# Designing a minibinder for a Caulobacter DUF2267 domain-containing protein

Target, the DUF2267 domain-containing protein from Caulobacter: MRPDHFTDLFSDAALDRCGPAGLAEGERVLLWMLRQWAAARVLREEPGARLSKTAGALISPRLASAFILMMSAIEGQVRRPLRFSTPGCRSYVDDEQRLIVACGVSPASSEMADRLIEGLVIAPEAVTLMARYLNAALAQEGMALPMRLDEPVIGSAPLRPRTLH

Starting binder: PPPPPLKTYPFVVRDSRLDDFLEFLAERGLESEVEDDAGDGRIIVSVTLDDDGDDSDVLYDLAEFMEENAREEFAAAAAA

Here is the predicted structure of the unmutated complex.
Amino acid sequence: MRPDHFTDLFSDAALDRCGPAGLAEGERVLLWMLRQWAAARVLREEPGARLSKTAGALISPRLASAFILMMSAIEGQVRRPLRFSTPGCRSYVDDEQRLIVACGVSPASSEMADRLIEGLVIAPEAVTLMARYLNAALAQEGMALPMRLDEPVIGSAPLRPRTLH
Amino acid sequence: PPPPPLKTYPFVVRDSRLDDFLEFLAERGLESEVEDDAGDGRIIVSVTLDDDGDDSDVLYDLAEFMEENAREEFAAAAAA
């Protein structure tokens, strides 16, 4: 059974409260990068080039490379199209939440990170390894992700699929 | 001294990229084993890696390979 801690963080009520006050700085940057990748795919642009011009130029090339690695590995093994909100959305959806929390807990508990994303990808273990590299890159920039270790094991049923390909 | 930090991780690549991936791994002395067909033209390859490695050359090379693999996955999905 999922602990209420995670449900409170990502519930429907939390969607309106997940703006600047609901996410740490590193989590907002990660969400922004996720949406940059998704936008590139919608526009049929190269997402790696887009991330290099944005996160790479504005923050660090190491961060952009770590993110590109993780997202490329994810995209090659998704069980279904991932769901992302539009770039201007003040809240986030379940798939975004699972990826963000998985990245944050990956240094402390690869098992919890694996469980958060196992409904999204075929082989989560390599993805959570890459998530640890991504977390380290964010931490190097002073934007360490919170470790939300009390998060519940989320039920795997997707609510509303959103095709980005 | 601590136990070896090596661990085996499942990677997923397109079948059209499998030979190139195996060559990429062999050139770097990385142990691997083709495990299973994941369906839809995707192959699972177990790769033995340093669990806490921070080799930037390996990271950049792997990112470049996986980006190419993702491009082919996206193109295959668009063609369907």

All structures here are predictions, and every binding outcome is computed from them rather than measured.

## Round 1

What do Ser56Asp and Phe74Arg do to the starting binder? Together they bring a predicted gain and become the running best. Both sit in the binder's second helix. Ser56 had no steady partner, whereas Asp56 forms a salt bridge with the target's Arg62. Arg74 rests against the target's Arg41 as Phe74 did, and adds salt bridges to its Glu46 and Glu75, at the price of placing like charges side by side. Charge pairing is a plausible explanation, though neither mutation is tested alone.

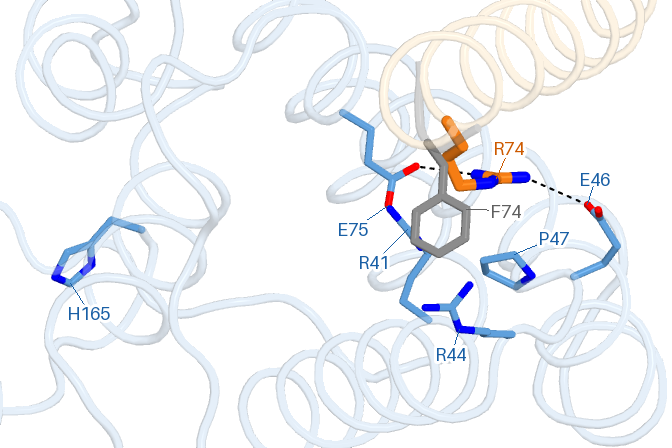
Phe74Arg near the target's Arg41, Glu46 and Glu75, with the old side chain gray, the new one orange and target residues blue. The close-ups each come from a single predicted structure, whose polar contacts are dashed; the description keeps to bonds found in a majority of the models.

## Round 2

How does Glu67Ala fare? Predicted affinity falls sharply, and Glu67 stays. This second-helix glutamate lies close to the like charge of the target's Glu46, but also packs against its Ile68. Alanine only grazes the target's Ser72, and the binder's Tyr60 loses contact with the target's Arg62. The longer side chain's packing seems to outweigh any repulsion.

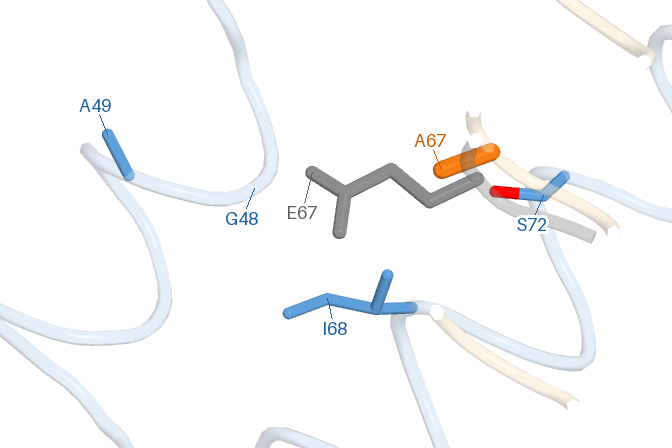
Glu67Ala with the target's Gly48, Ala49, Ile68 and Ser72.

## Round 3

What follows from the loop mutations Pro5Asn and Asp51Val? Predicted affinity holds about level, and neither is kept. Binder position 5 has no steady target contact with either residue. Val51 gives up the aspartate's salt bridge to the target's Arg132, and the binder's Tyr9 loses its hydrogen bond to the same arginine. These polar links appear dispensable here.

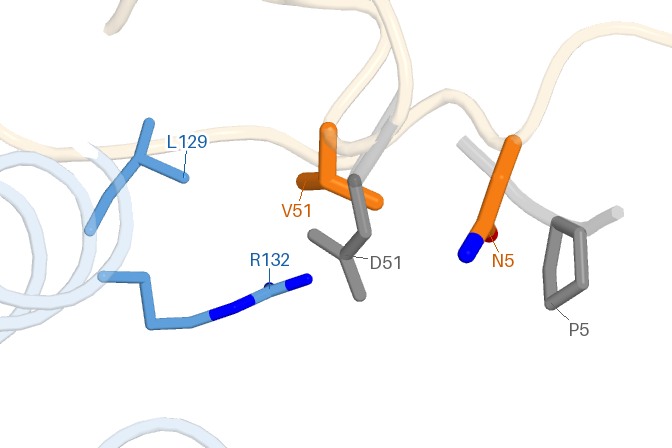
Asp51Val and Pro5Asn, shown with the target's Leu129 and Arg132.

## Round 4

What happens with Arg42Gln, Ala63Ile and Ala70Tyr? The result is a large predicted loss, and all three are dropped. Arg42, in the binder's third strand, had hydrogen-bonded to the backbone of the target's Val78 and leaned on its Ile122. The second-helix residues Ala63 and Ala70 had sat against the target's Leu69 and Ser72, respectively. The mutant cannot be placed reliably on the target, so its contacts are unknown. Larger side chains may crowd the helix, but no single mutation can be blamed.

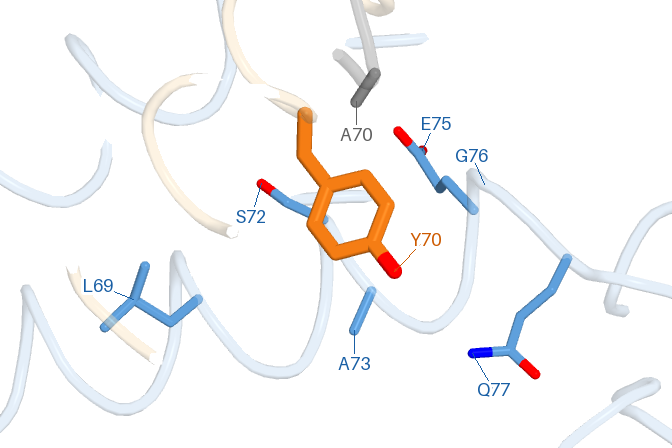
Ala70Tyr with the target's Leu69, Ser72, Ala73 and Glu75 to Gln77.

## Round 5

Where do Asp51Val, Gly53Ile and Val58Leu lead? They are expected to help, and all three join the running best. In the binder's loop, Gly53 had hardly reached the target's Tyr133, while Ile53 packs against both that ring and the target's Leu129. Val51 again surrenders the salt bridge, and position 58, in the second helix, has no steady target contact before or after. Covering a nonpolar patch with isoleucine is a likely benefit, although its share is not isolated.

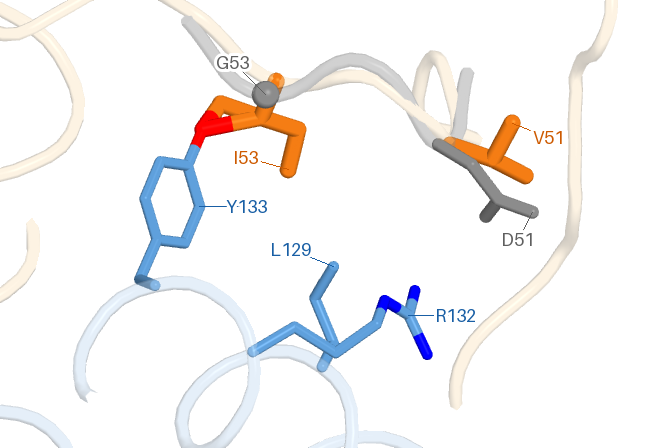
Gly53Ile and Asp51Val with the target's Leu129, Arg132 and Tyr133.

## Round 6

What does Tyr9Val change? Predicted affinity rises, so Val9 is carried forward. In the binder's first strand, valine keeps the tyrosine's packing on the target's Glu125, Ala126 and Leu129, without its hydrogen bond to Arg132.

Elsewhere, the binder's Lys7 gains a hydrogen bond to the target's Ser110, Leu49 meets the target's Leu129, and the Asp50 backbone bonds to the target's Tyr133. The binder's Arg42 and Leu59 let go of the target's Val78 and Leu69, respectively. A compact residue that suits strands may allow this region to settle more snugly.

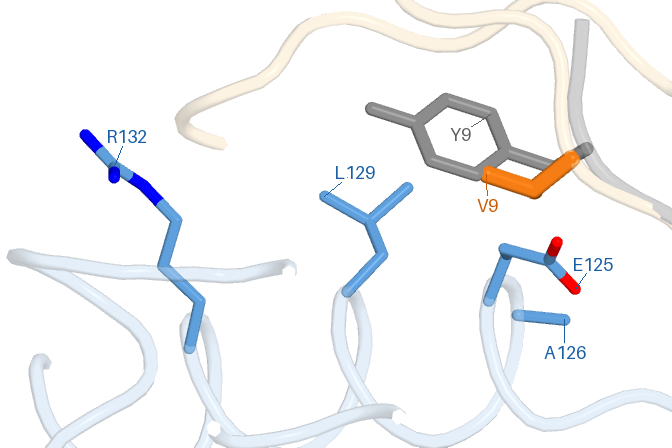
Tyr9Val with the target's Glu125, Ala126, Leu129 and Arg132.

## Round 7

How do Glu73Ala and Arg74Phe compare with the running best? They make little predicted difference and are not adopted. Binder position 73, in the second helix, only brushes the target with either side chain. Phe74 loses the salt bridges to the target's Glu46 and Glu75, but packs on its Arg41 and Arg44 with no charge repulsion. These effects may offset each other, which cautions against crediting Arg74 alone for round 1.

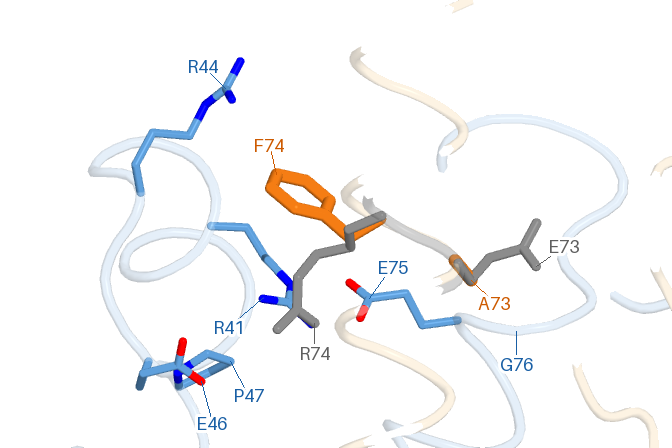
Arg74Phe and Glu73Ala with the target's Arg41, Arg44, Glu46, Glu75 and Gly76.

## Round 8

What about Arg74Lys? Predicted affinity is essentially unchanged, and Arg74 remains. Lysine still lies against the target's Arg41, like charge included, but forms neither of the arginine's salt bridges. Since this mutation comes alone, it suggests that those bridges add little overall. Packing on the target's Arg41 is what phenylalanine, arginine and lysine share.

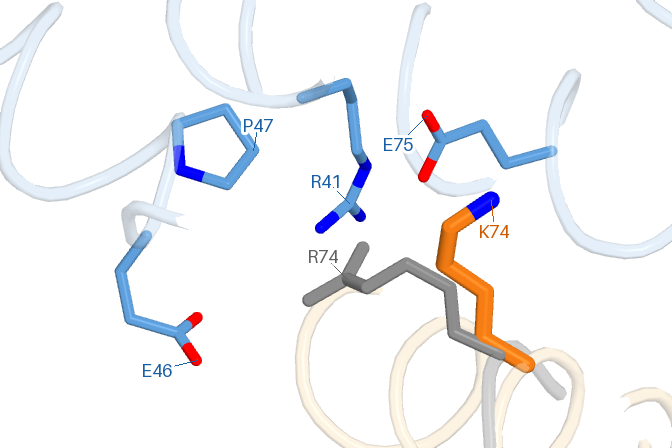
Arg74Lys with the target's Arg41, Glu46, Pro47 and Glu75.

## Round 9

What is the effect of Pro10Lys with Leu62Tyr? The pair is expected to hurt badly and is discarded. In the binder's first strand, Pro10 had touched the target's Ala123 and Glu125, and lysine retains only Glu125. In the second helix, Tyr62 trades leucine's contact with the target's Leu69 for its Ala73 and Met130. The binder's Leu49, Asp50 and Val51 also lose contacts. The bulky ring may displace the binder, but losing the rigid proline could matter too.

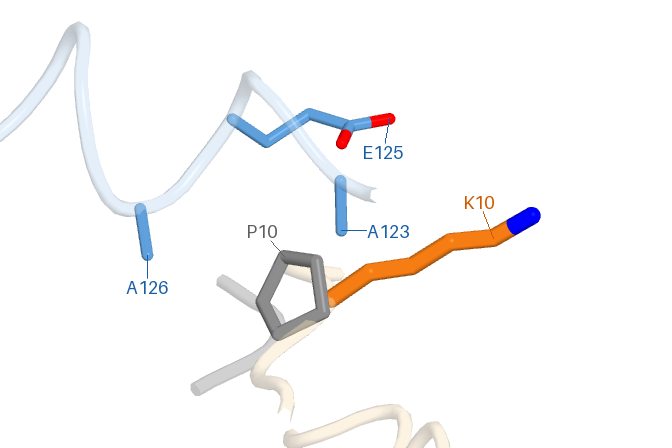
Pro10Lys with the target's Ala123, Glu125 and Ala126.

## Round 10

What comes of Asp52Leu and Glu73Arg? Predicted affinity falls steeply, leaving the running best in place. The binder's loop residue Asp52 had a salt bridge to the target's Arg132, whereas leucine merely skims its Tyr133. Arg73 gains a hydrogen bond to the backbone of the target's Glu75 and packs on its Gly76, but the neighboring Arg74 loses its bridge to the target's Glu46. The missing loop charge could be costly, though the two mutations cannot be separated.

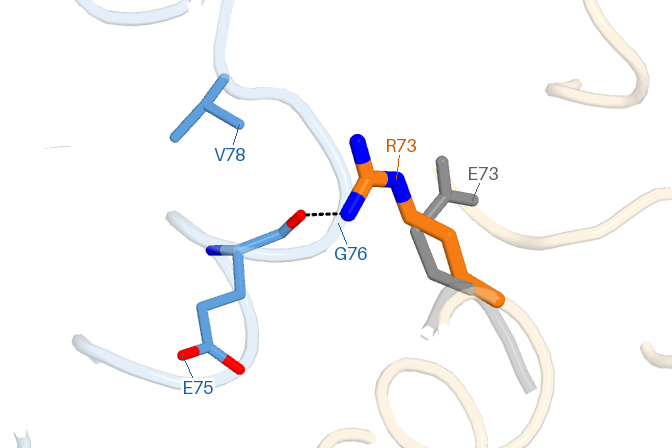
Glu73Arg with the target's Glu75, Gly76 and Val78.

## Round 11

How does the binder respond to Leu62His? It suffers a large predicted loss, so leucine stays. Histidine still packs on the target's Leu69, and the binder's Ala38 and Arg42 pick up contacts. However, the hydrogen bonds from binder Lys7, Asp50 and Val51 to target Ser110, Tyr133 and Arg132, respectively, disappear. A flat, polar ring probably fits this nonpolar spot less well than leucine does.

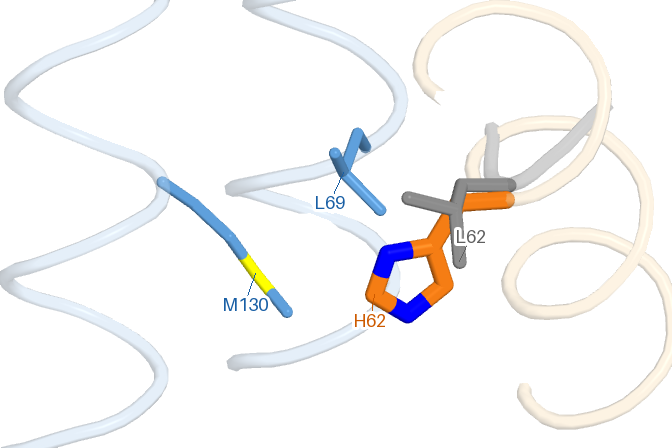
Leu62His with the target's Leu69 and Met130.

## Round 12

What do Leu49Phe, Ile53Val and Glu73Leu do together? They are expected to hurt considerably, and none is retained. In the binder's third strand, Phe49 meets the target's Leu129 as leucine did, while Leu73 now rests on the target's Gly76. The shorter Val53 scarcely reaches the target's Tyr133 and lacks Ile53's backbone hydrogen bond to its Arg62. The binder's Lys7, Asp50 and Val51 lose hydrogen bonds too. A loosened loop would fit the result, without showing which mutation is responsible.

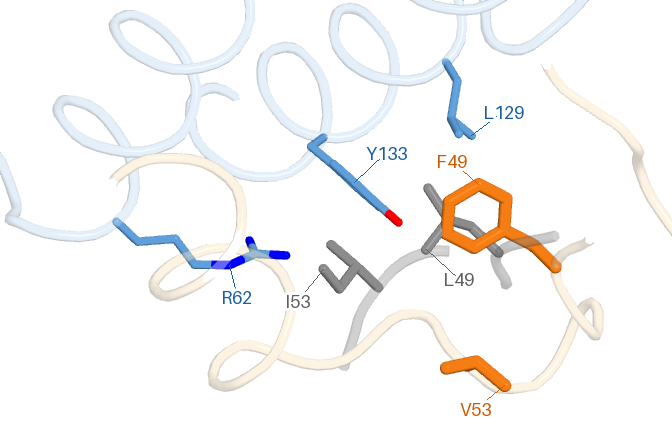
Leu49Phe and Ile53Val with the target's Arg62, Leu129 and Tyr133.

## Round 13

What difference does Leu62Ile make? Predicted affinity falls a long way, and the running best stands. Isoleucine keeps the contact with the target's Leu69, so the local contacts do not explain the loss. Farther away, the binder's Lys7, Val9 and Leu49 each lose a partner. Isoleucine matches leucine in size and hydrophobicity but branches nearer the backbone, which suits helices less. Taken with histidine and tyrosine, this suggests that position 62 depends on leucine's particular shape.

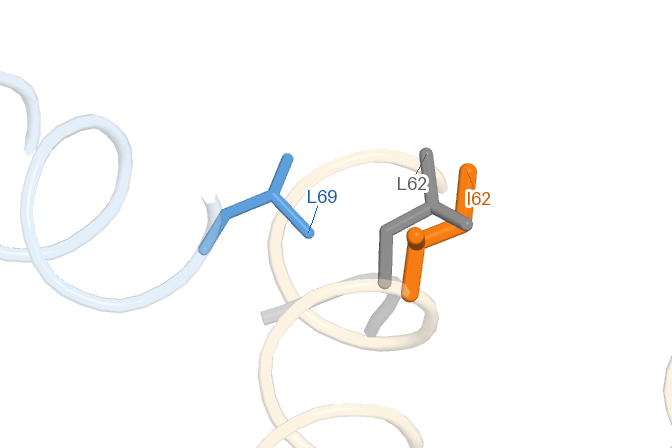
Leu62Ile beside the target's Leu69.

## Round 14

How does Ala63Leu turn out? It gives a predicted loss, milder than the previous round's, and Ala63 is kept. Leucine preserves alanine's contacts with the target's Ser65 and Leu69 and adds its Ile68. Yet the binder's Lys7 and Asp50 lose hydrogen bonds, and Val9 slips off the target's Leu129. Extra bulk between the helices may shift the binder, as isoleucine may have done here in round 4.

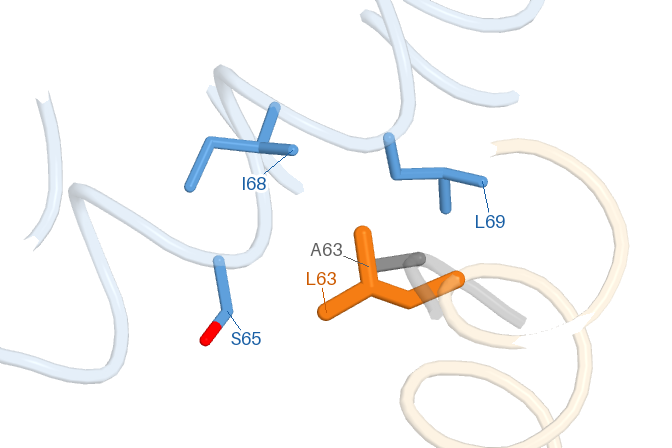
Ala63Leu with the target's Ser65, Ile68 and Leu69.

## Round 15

What results from Ile53Asp, Glu67Ser and Arg74Phe? The predicted loss is large, and the set is not carried forward. The binder's Asp53 has no steady contact where isoleucine had engaged the target's Tyr133 and Arg62. Ser67 gives up glutamate's packing on the target's Ile68 and its hydrogen bond to the Gly48 backbone. Phe74 keeps the contact with the target's Arg41 but no salt bridges. Because Phe74 was tolerated in round 7, the other two mutations are likelier causes.

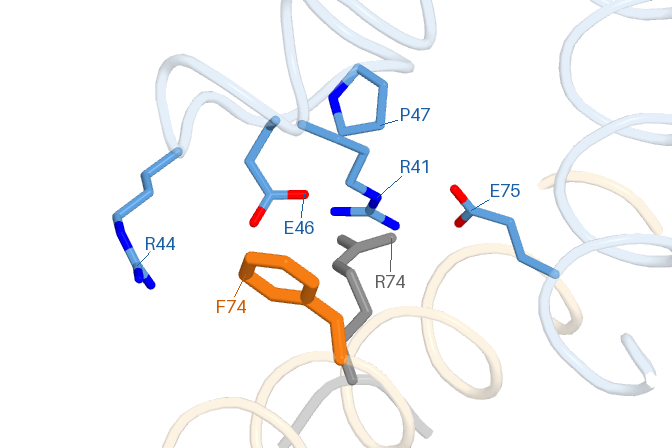
Arg74Phe with the target's Arg41, Arg44, Glu46, Pro47 and Glu75.

## The best design and what the target wants

The best design comes from round 6 and carries Tyr9Val, Asp51Val, Gly53Ile, Ser56Asp, Val58Leu and Phe74Arg. It shows a large predicted gain over the starting binder, with a confidently modelled interface.

Its sequence is: PPPPPLKTVPFVVRDSRLDDFLEFLAERGLESEVEDDAGDGRIIVSVTLDVDIDDDDLLYDLAEFMEENAREERAAAAAA

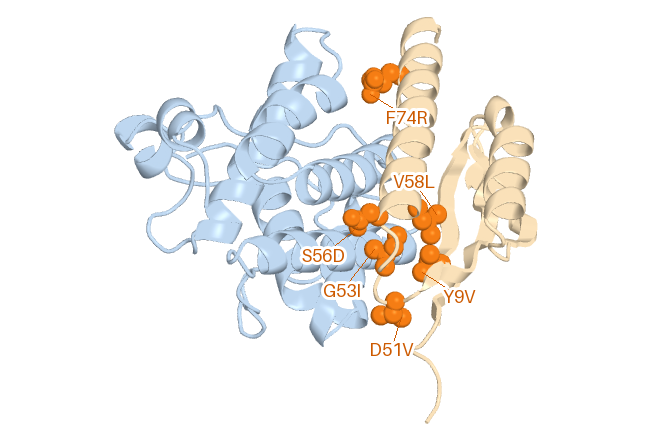
The whole final complex, with the target pale blue, the binder pale orange and side chains that differ from the start as orange spheres.

The predictions favor a closely fitted second helix along the target's Ser65 to Ala73. On the binder, that means leucine at 62, a small alanine at 63 and the long glutamate at 67, each supported by single mutations. Met66 and Ala70 complete this face, though neither is tested alone.

Against the target's Ala123 to Tyr133, the predictions favor mostly nonpolar side chains: a compact Val9, alongside Pro10, Phe11, Leu49 and Ile53. Binder Asp52 and Asp56 supply negative charges for the target's Arg132 and Arg62, respectively. Of these choices, only Val9 has its benefit isolated. Binder position 74 is more forgiving, accepting arginine, lysine or, with Ala73, phenylalanine.

The predictions argue against rings or early branching at binder position 62, added bulk at 63 and a short side chain at 67. Less certainly, they discourage shortening or charging Ile53 and removing the charge of Asp52. Above all, they favor side chains that preserve the fit of the whole interface over those that simply add a local contact.